The target was a DUF1311 domain-containing protein from Acinetobacter.

Target sequence: MKKTILLIATTLVCTMSNAAPCFSNNELNKLKEIHKESSEFYSRVKFDCKSTNQVAQKICKSQEHKLIAEVQLRTGIYDYENATHTELTGNAYKSEYSSSFKWITQRYDNCSQLKSSLIEIMSTSIWAN

Starting binder sequence: LTEAQKRLLRDFLSSVRLGIRLKQRIENDGDPNDEEEAALIARIVRFLRAVRDEIEEYGGPAYMARWDRAIAILA

Folding the sequences together gives this model.
Amino acid sequence: MKKTILLIATTLVCTMSNAAPCFSNNELNKLKEIHKESSEFYSRVKFDCKSTNQVAQKICKSQEHKLIAEVQLRTGIYDYENATHTELTGNAYKSEYSSSFKWITQRYDNCSQLKSSLIEIMSTSIWAN
Amino acid sequence: LTEAQKRLLRDFLSSVRLGIRLKQRIENDGDPNDEEEAALIARIVRFLRAVRDEIEEYGGPAYMARWDRAIAILA
């Protein structure tokens, strides 16, 4: 499959070696709002950009991917706590974080997958009410 | 909806997402915690089966579509 690079609201005067932005400005602003809302109670859950994992390093070079990944981590921790009626602390937290982080870094999403993730987050998000 | 019904719908959505994530994790790499994760998936399936009627009644067609998909994946 050809890699599709879509530049919205920008000219093709300048091409970059990195991936083009996946989201429109409106989509990115909505993602930033959701990420900010997730920080009210889950700011302790941060995507580990100091990891030596190569996929994690790629994720952290993209604001869009990092924001999605961090919201996904926070949603995953919330879902575990809510589904099991527990509060994750100490080693249990570290174990669940590590599992969720591994799951995210085993899948480097393309723009289509990132857009699908944003739509799912918006339509069923605990962060959006 | 009452607060209890809203809480049930939230618990349901969390359970569906967790279950699918655990299933994918097991299938993709044989996680060292596979036995614990499989037990948790089984617990989730029992919960989903127990609340099917409430999810249909309180959540409507959109939530039932998620229920059907979750059972197809997890059970």

All structures and binding effects described here were predicted by computation, and none was measured.

The first candidate carried R25E in helix 1 of the binder, where the arginine hydrogen-bonded to target S99 and lay against it. The swap was classified as reducing predicted affinity, so the starting design remained the current lead. E25 kept the hydrogen bond but lost the packing, while binder R21 gained a bond to S99 and left target G76. A shorter, acidic side chain probably fitted less well near target E96.

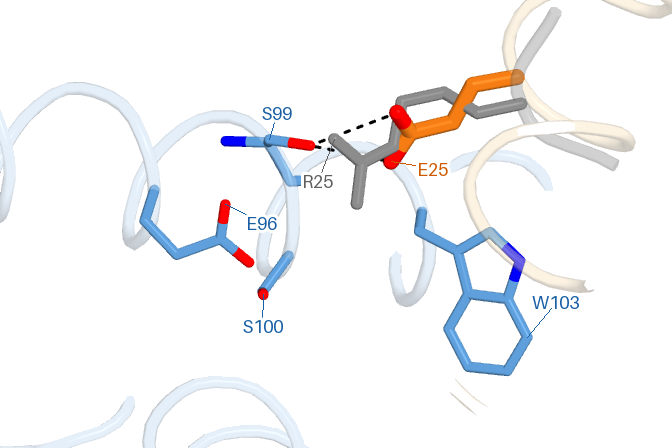
R25E with target E96, S99, S100 and W103, showing the old side chain in gray, the new one in orange and target residues in blue. Only one of the repeated predictions is pictured each time, with dashes for its possible hydrogen bonds; the text follows the consensus of the predictions, so the two can differ.

S15L replaced a helix 1 serine that only grazed target A83. After this swap, the binder was predicted to bind more loosely. L15 rested against A83, and binder R17 and L18 gained packing, but binder S14 lost its hydrogen bond to target N82 and its close fit against D79 and N82. The added bulk may have unseated this neighboring serine.

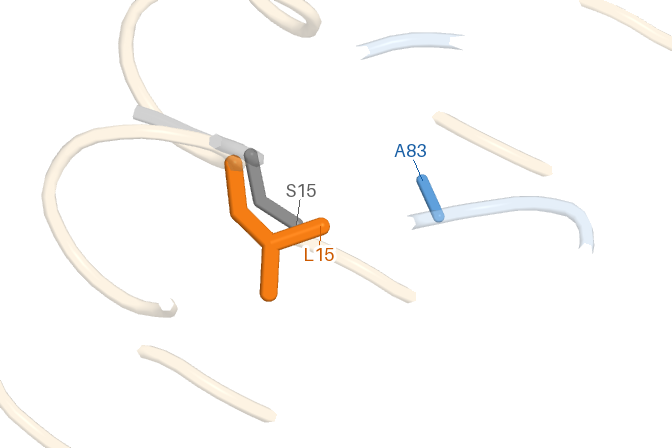
S15L with target A83.

R10W altered a helix 1 residue that hydrogen-bonded to target N82 through the backbone. Modelling suggested poorer binding to the target. The backbone bond survived and the tryptophan found no new partner, so the contacts did not explain the decline.

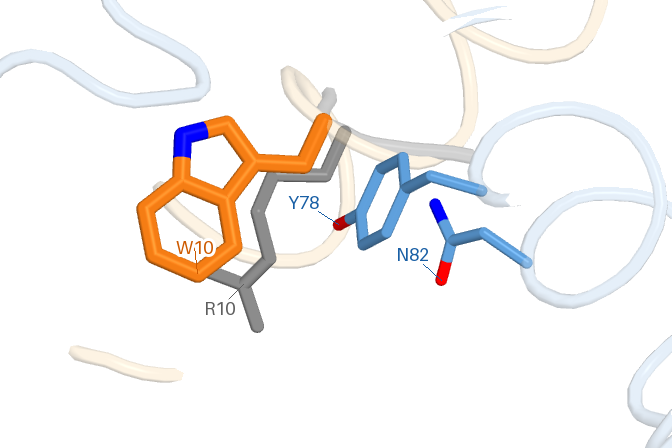
R10W with target Y78 and N82.

S14D/D29N changed two helix 1 residues. S14 had nestled against target D79 and N82, hydrogen-bonding to both, and D29 had formed a salt bridge with target K102. The binder bearing these swaps was expected to hold the target far less well than the current lead. It could not be placed reliably on the target. Repulsion between D14 and target D79 was a plausible cause, although the swaps were not separated.

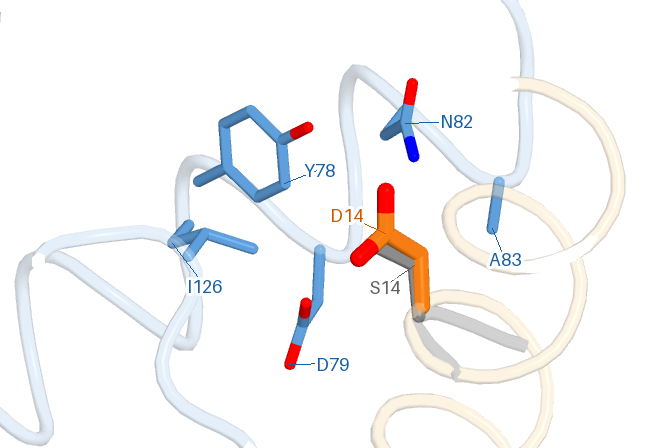
S14D, overlaid on the earlier design's pose, with target Y78, D79, N82, A83 and I126.

In L18V/R21H, both in helix 1, the original leucine lay against target Y80, while the arginine touched target G76 and W103 and paired with E96. The predicted classification was strongly affinity-reducing. No dependable binding arrangement emerged. Both replacements were shorter and may have failed to reach their partners, but neither could be blamed individually.

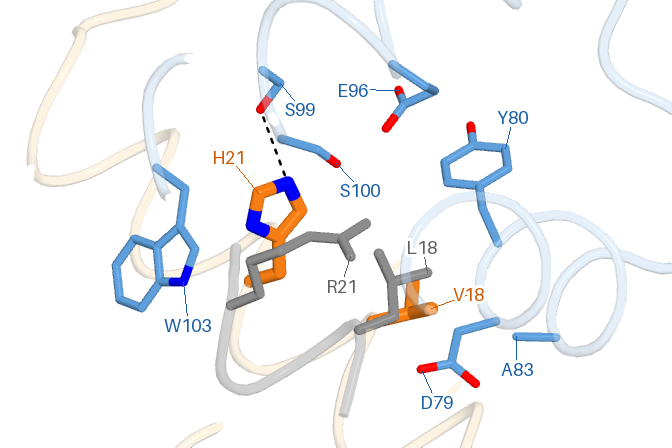
L18V/R21H with target D79, Y80, A83, E96, S99, S100 and W103.

R10L/D29G replaced the residues that made the backbone bond to target N82 and the salt bridge to target K102. With these swaps, predicted binding was about as before, and the current lead was retained. L10 leaned on target I126 instead of bonding to N82, and G29 made no lasting contact. Either the original interactions contributed little, or the new hydrophobic contact offset their loss.

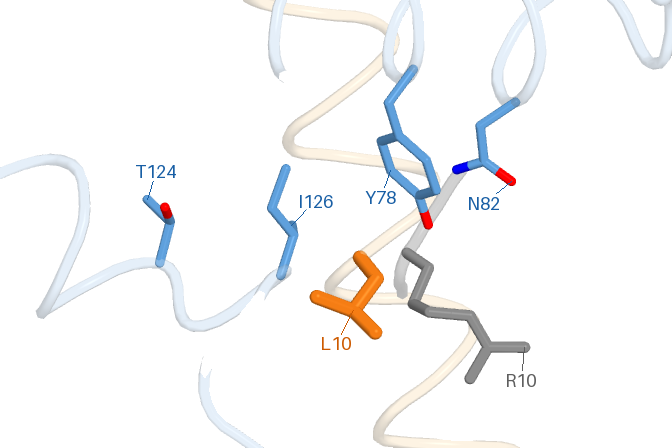
R10L with target Y78, N82, T124 and I126.

L18F/R25K changed the binder residues facing target Y80 and S99, respectively. The calculations suggested much poorer binding. F18 touched target D79, Y80 and A83, but K25 had no stable partner and the binder shifted. Binder R10 and R17 picked up contacts, whereas D11 lost target N82, R21 lost G76 and L40 lost Y80. The larger ring may have displaced the helix, though the lysine could also have contributed.

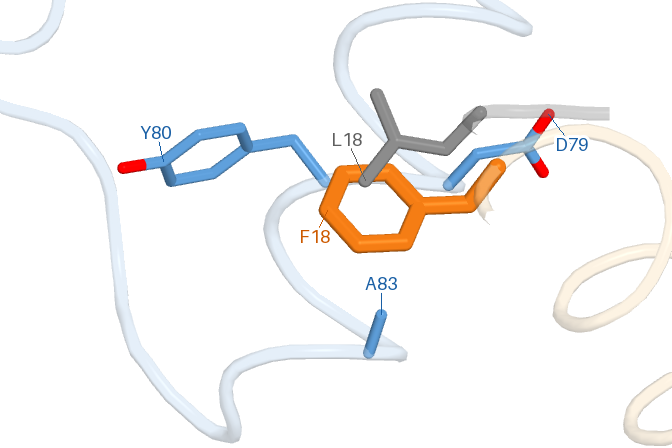
L18F with target D79, Y80 and A83.

S14N changed only the serine that hydrogen-bonded to target D79 and N82. This candidate was predicted to hold the target far more weakly than the current lead. Its position on the target was uncertain. Because asparagine is neutral and can still form hydrogen bonds, the result suggested that this site needed the small size or precise geometry of serine.

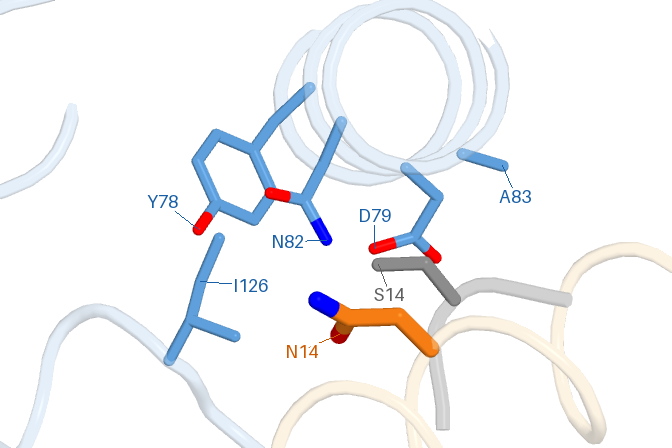
S14N with target Y78, D79, N82, A83 and I126.

L40R replaced a leucine in binder helix 2 that, like L18, rested on target Y80. It was classified as sharply reducing predicted affinity. The model gave no trustworthy placement for the binder. A long, charged side chain probably disturbed the hydrophobic cover that the leucines provided for the tyrosine ring.

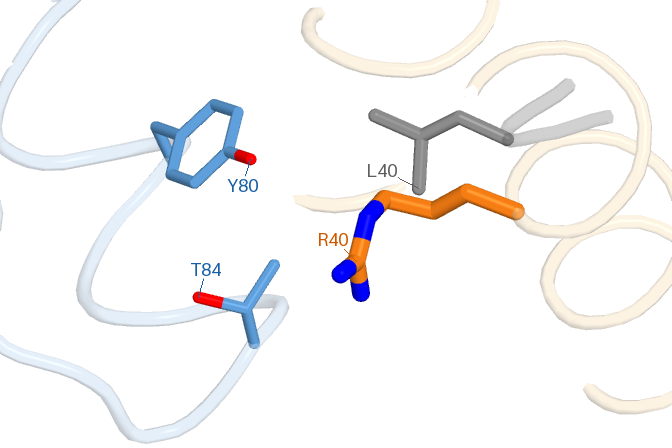
L40R with target Y80 and T84.

L18Y/R66A changed the helix 1 leucine beside target Y80 and a helix 3 arginine that formed a salt bridge with target E120. After these swaps, the binder was expected to bind far more loosely. No reliable complex was obtained. Crowding at binder position 18 would be consistent with the phenylalanine candidate, but the removal of the salt bridge could not be assessed separately.

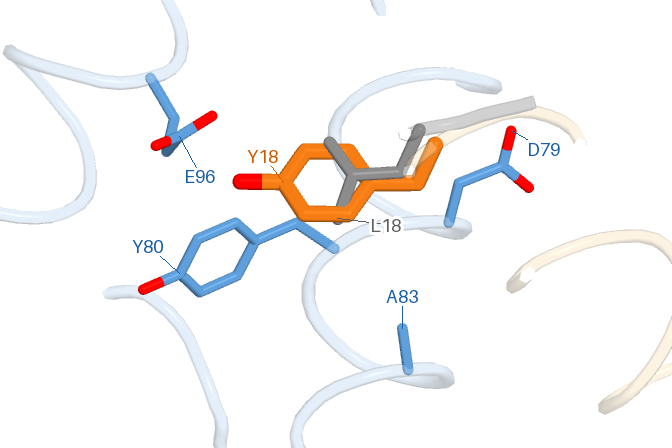
L18Y with target D79, Y80, A83 and E96.

L18W changed the same leucine against target Y80, with no accompanying swap. Modelling pointed to much poorer binding. The binder again lacked a well-defined position, and here the effect belonged to position 18 alone. Tryptophan was probably too large. Since the valine, phenylalanine and tyrosine candidates had also fared poorly, albeit with second swaps, the site appeared to prefer the particular shape of leucine.

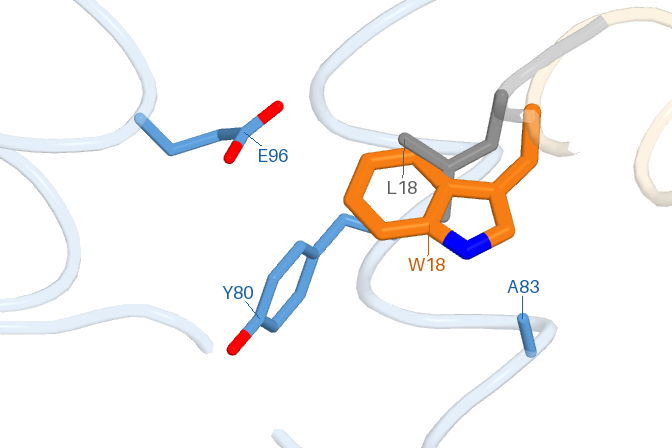
L18W with target Y80, A83 and E96.

S14H/R17Y replaced two helix 1 residues that converged on target D79, the serine through a hydrogen bond and the arginine through packing and a salt bridge. The serine also bonded to target N82. Predicted attachment was far worse than for the current lead. How this candidate would sit remained unresolved. Histidine may have crowded the serine's site, and tyrosine could not supply a positive charge opposite D79.

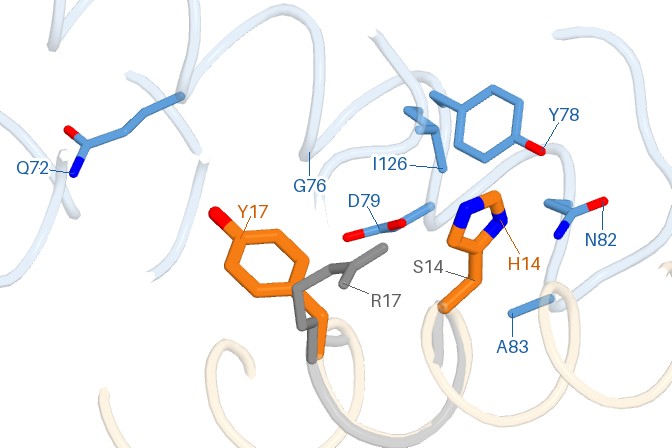
S14H/R17Y, overlaid on the earlier design's pose, with target residues including Y78, D79, N82 and A83.

T2S altered a loop residue near the binder's N-terminus that had no persistent contact with the target. It was classified as roughly neutral for predicted affinity and was not carried forward. The serine also stayed clear of the target, as might be expected for a conservative change outside the interface.

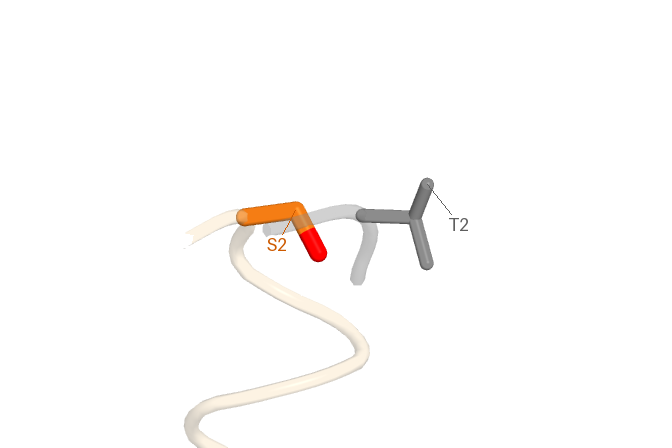
T2S, with no target residue near enough to be shown.

R17Q/R25D replaced the helix 1 arginines that paired with target D79 and hydrogen-bonded to target S99, respectively. With both swaps, the binder was predicted to bind much more loosely. It could not be positioned with confidence. Removing two positive charges and adding a negative one probably suited the target's acidic D79 and E96 poorly, in keeping with the R25E result.

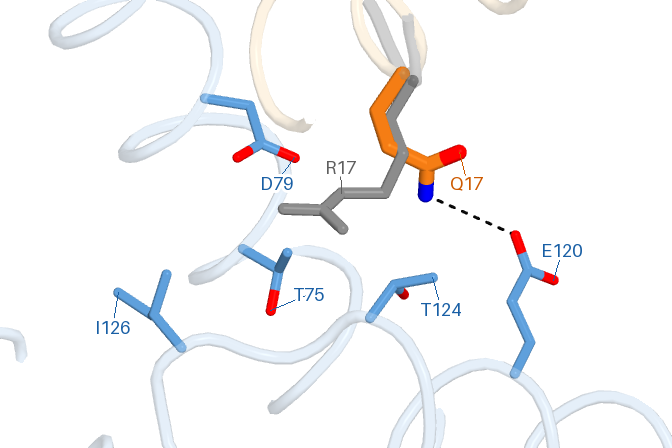
R17Q with target T75, D79, E120, T124 and I126.

P32W changed a binder loop residue that only brushed target K102. The calculations suggested essentially unchanged binding, and the current lead stood. W32 made similarly faint contact, now with target S95. At the rim of the interface, the large ring apparently buried too little surface to matter.

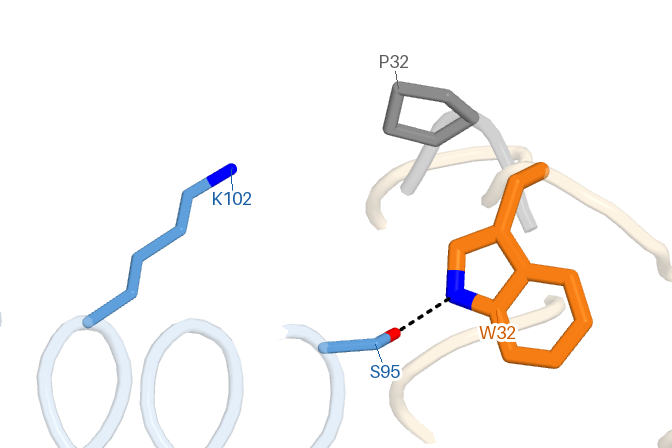
P32W with target S95 and K102.

L40S/R43I changed two helix 2 residues, the leucine against target Y80 and an arginine in marginal contact with target A83 and T84. The binder bearing them was expected to hold the target far less well than the current lead. No credible binding geometry was found. Together with L40R, this suggested a need for a hydrophobic side chain at binder position 40, although R43I may have shared responsibility.

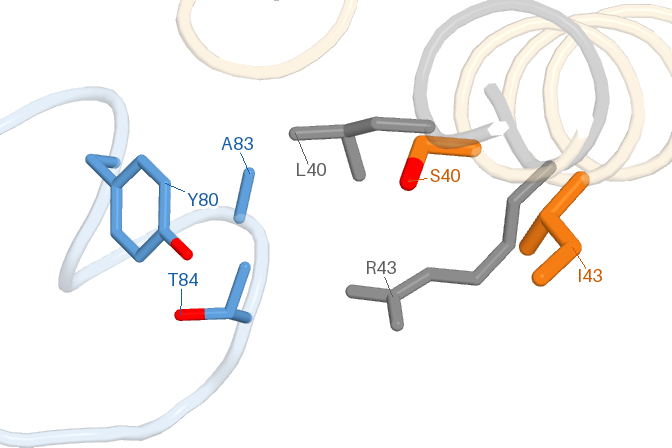
L40S/R43I with target Y80, A83 and T84.

Q24D/F47K replaced a helix 1 glutamine that skimmed target W103 and a helix 2 phenylalanine with no consistent target contact. The pair was classified as enhancing predicted affinity, and this candidate became the current lead. D24 hydrogen-bonded to W103 and formed a salt bridge with target R107, while K47 bonded to the backbone of target A83. Two largely idle positions had thus acquired complementary polar partners. This probably explained the gain, though it could not be assigned to either swap alone.

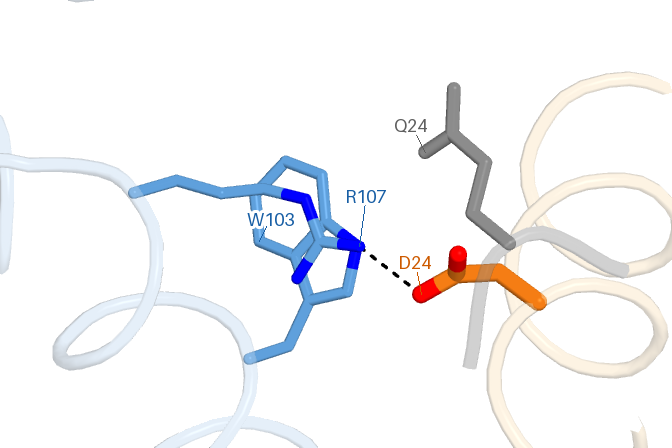
Q24D with target W103 and R107.

R21M was then made on this new background, where the helix 1 arginine lay against target G76, hydrogen-bonded to its backbone and formed a salt bridge with target E96. After the swap, the binder was predicted to bind more tightly, and it became the current lead. M21 gave up those contacts and settled against target W103. Binder R25 also gained packing with W103, and binder D29 gained a backbone hydrogen bond with target K102. A flexible, nonpolar side chain may have suited the tryptophan's surface while avoiding the cost of partly burying a charge. The shorter, more polar histidine tried earlier alongside L18V would not have offered the same fit.

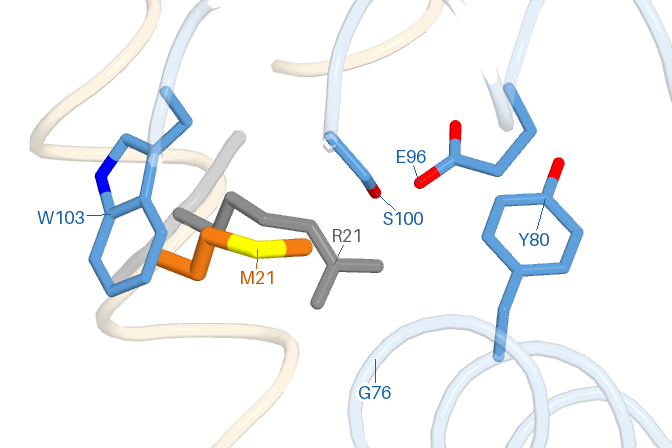
R21M with target G76, Y80, E96, S100 and W103.

D11K replaced a helix 1 aspartate that hydrogen-bonded to target H85 in the current lead. Modelling suggested much poorer binding, and the swap was not kept. K11 made no sustained contact. Nearby, binder R10 lost its backbone bond to target N82, S14 lost its packing with N82, and R17 lost its packing with target D79. Exchanging a hydrogen-bond acceptor for a long, positive side chain apparently loosened this whole stretch of the helix.

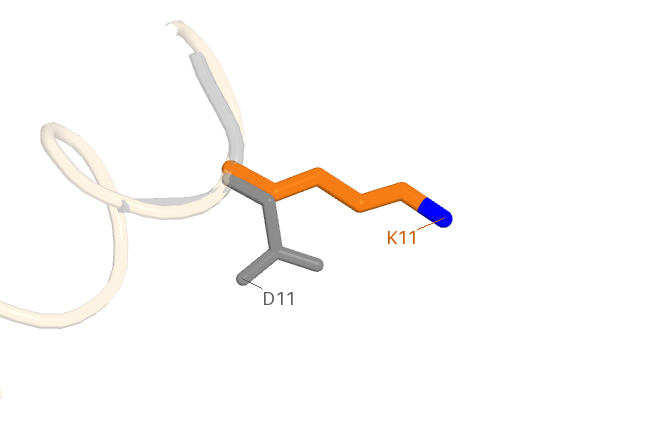
D11K, with the earlier binder overlaid on the new pose and no target residue near enough to be shown.

The best design overall was the starting binder with R21M/Q24D/F47K. It was predicted to bind far better than the start, and its interface was modelled with confidence.

Final binder sequence: LTEAQKRLLRDFLSSVRLGIMLKDRIENDGDPNDEEEAALIARIVRKLRAVRDEIEEYGGPAYMARWDRAIAILA

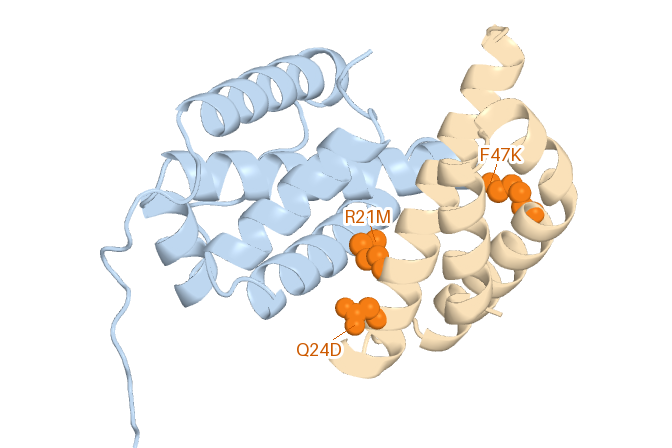
The final complex, with the target in pale blue, the binder in pale orange and side chains that differ from the start as orange spheres.

Taken together, the predictions favored an interface carried mainly by binder helix 1, with support from helix 2. At the target's D79, N82 and H85, they favored a small hydroxyl at binder position 14, an acidic hydrogen-bond acceptor at 11 and a small residue at 15. Arginine at 17 complemented D79, although it was only ever replaced in double swaps. Target Y80 was best served by leucines at binder positions 18 and 40.

Around target W103, the favored arrangement was methionine at binder position 21, aspartate at 24 reaching toward target R107, and arginine at 25, which in the final model also paired with target E96. Lysine at binder position 47, introduced together with D24, supplied a hydrogen bond to the backbone of target A83. Binder R66 retained its salt bridge with target E120, but its importance was not tested alone.

The predictions argued against enlarging binder residues 14 or 15, placing aromatic rings at 18, putting charged or small polar residues at 40, and reversing the charge at 11 or 25. Tryptophan at 10 was also disfavored, while the swaps tried at loop positions 2 and 32 made little difference. Predicted binding improved when the close fit around target D79, Y80 and N82 was preserved and complementary contacts were added at its flanks.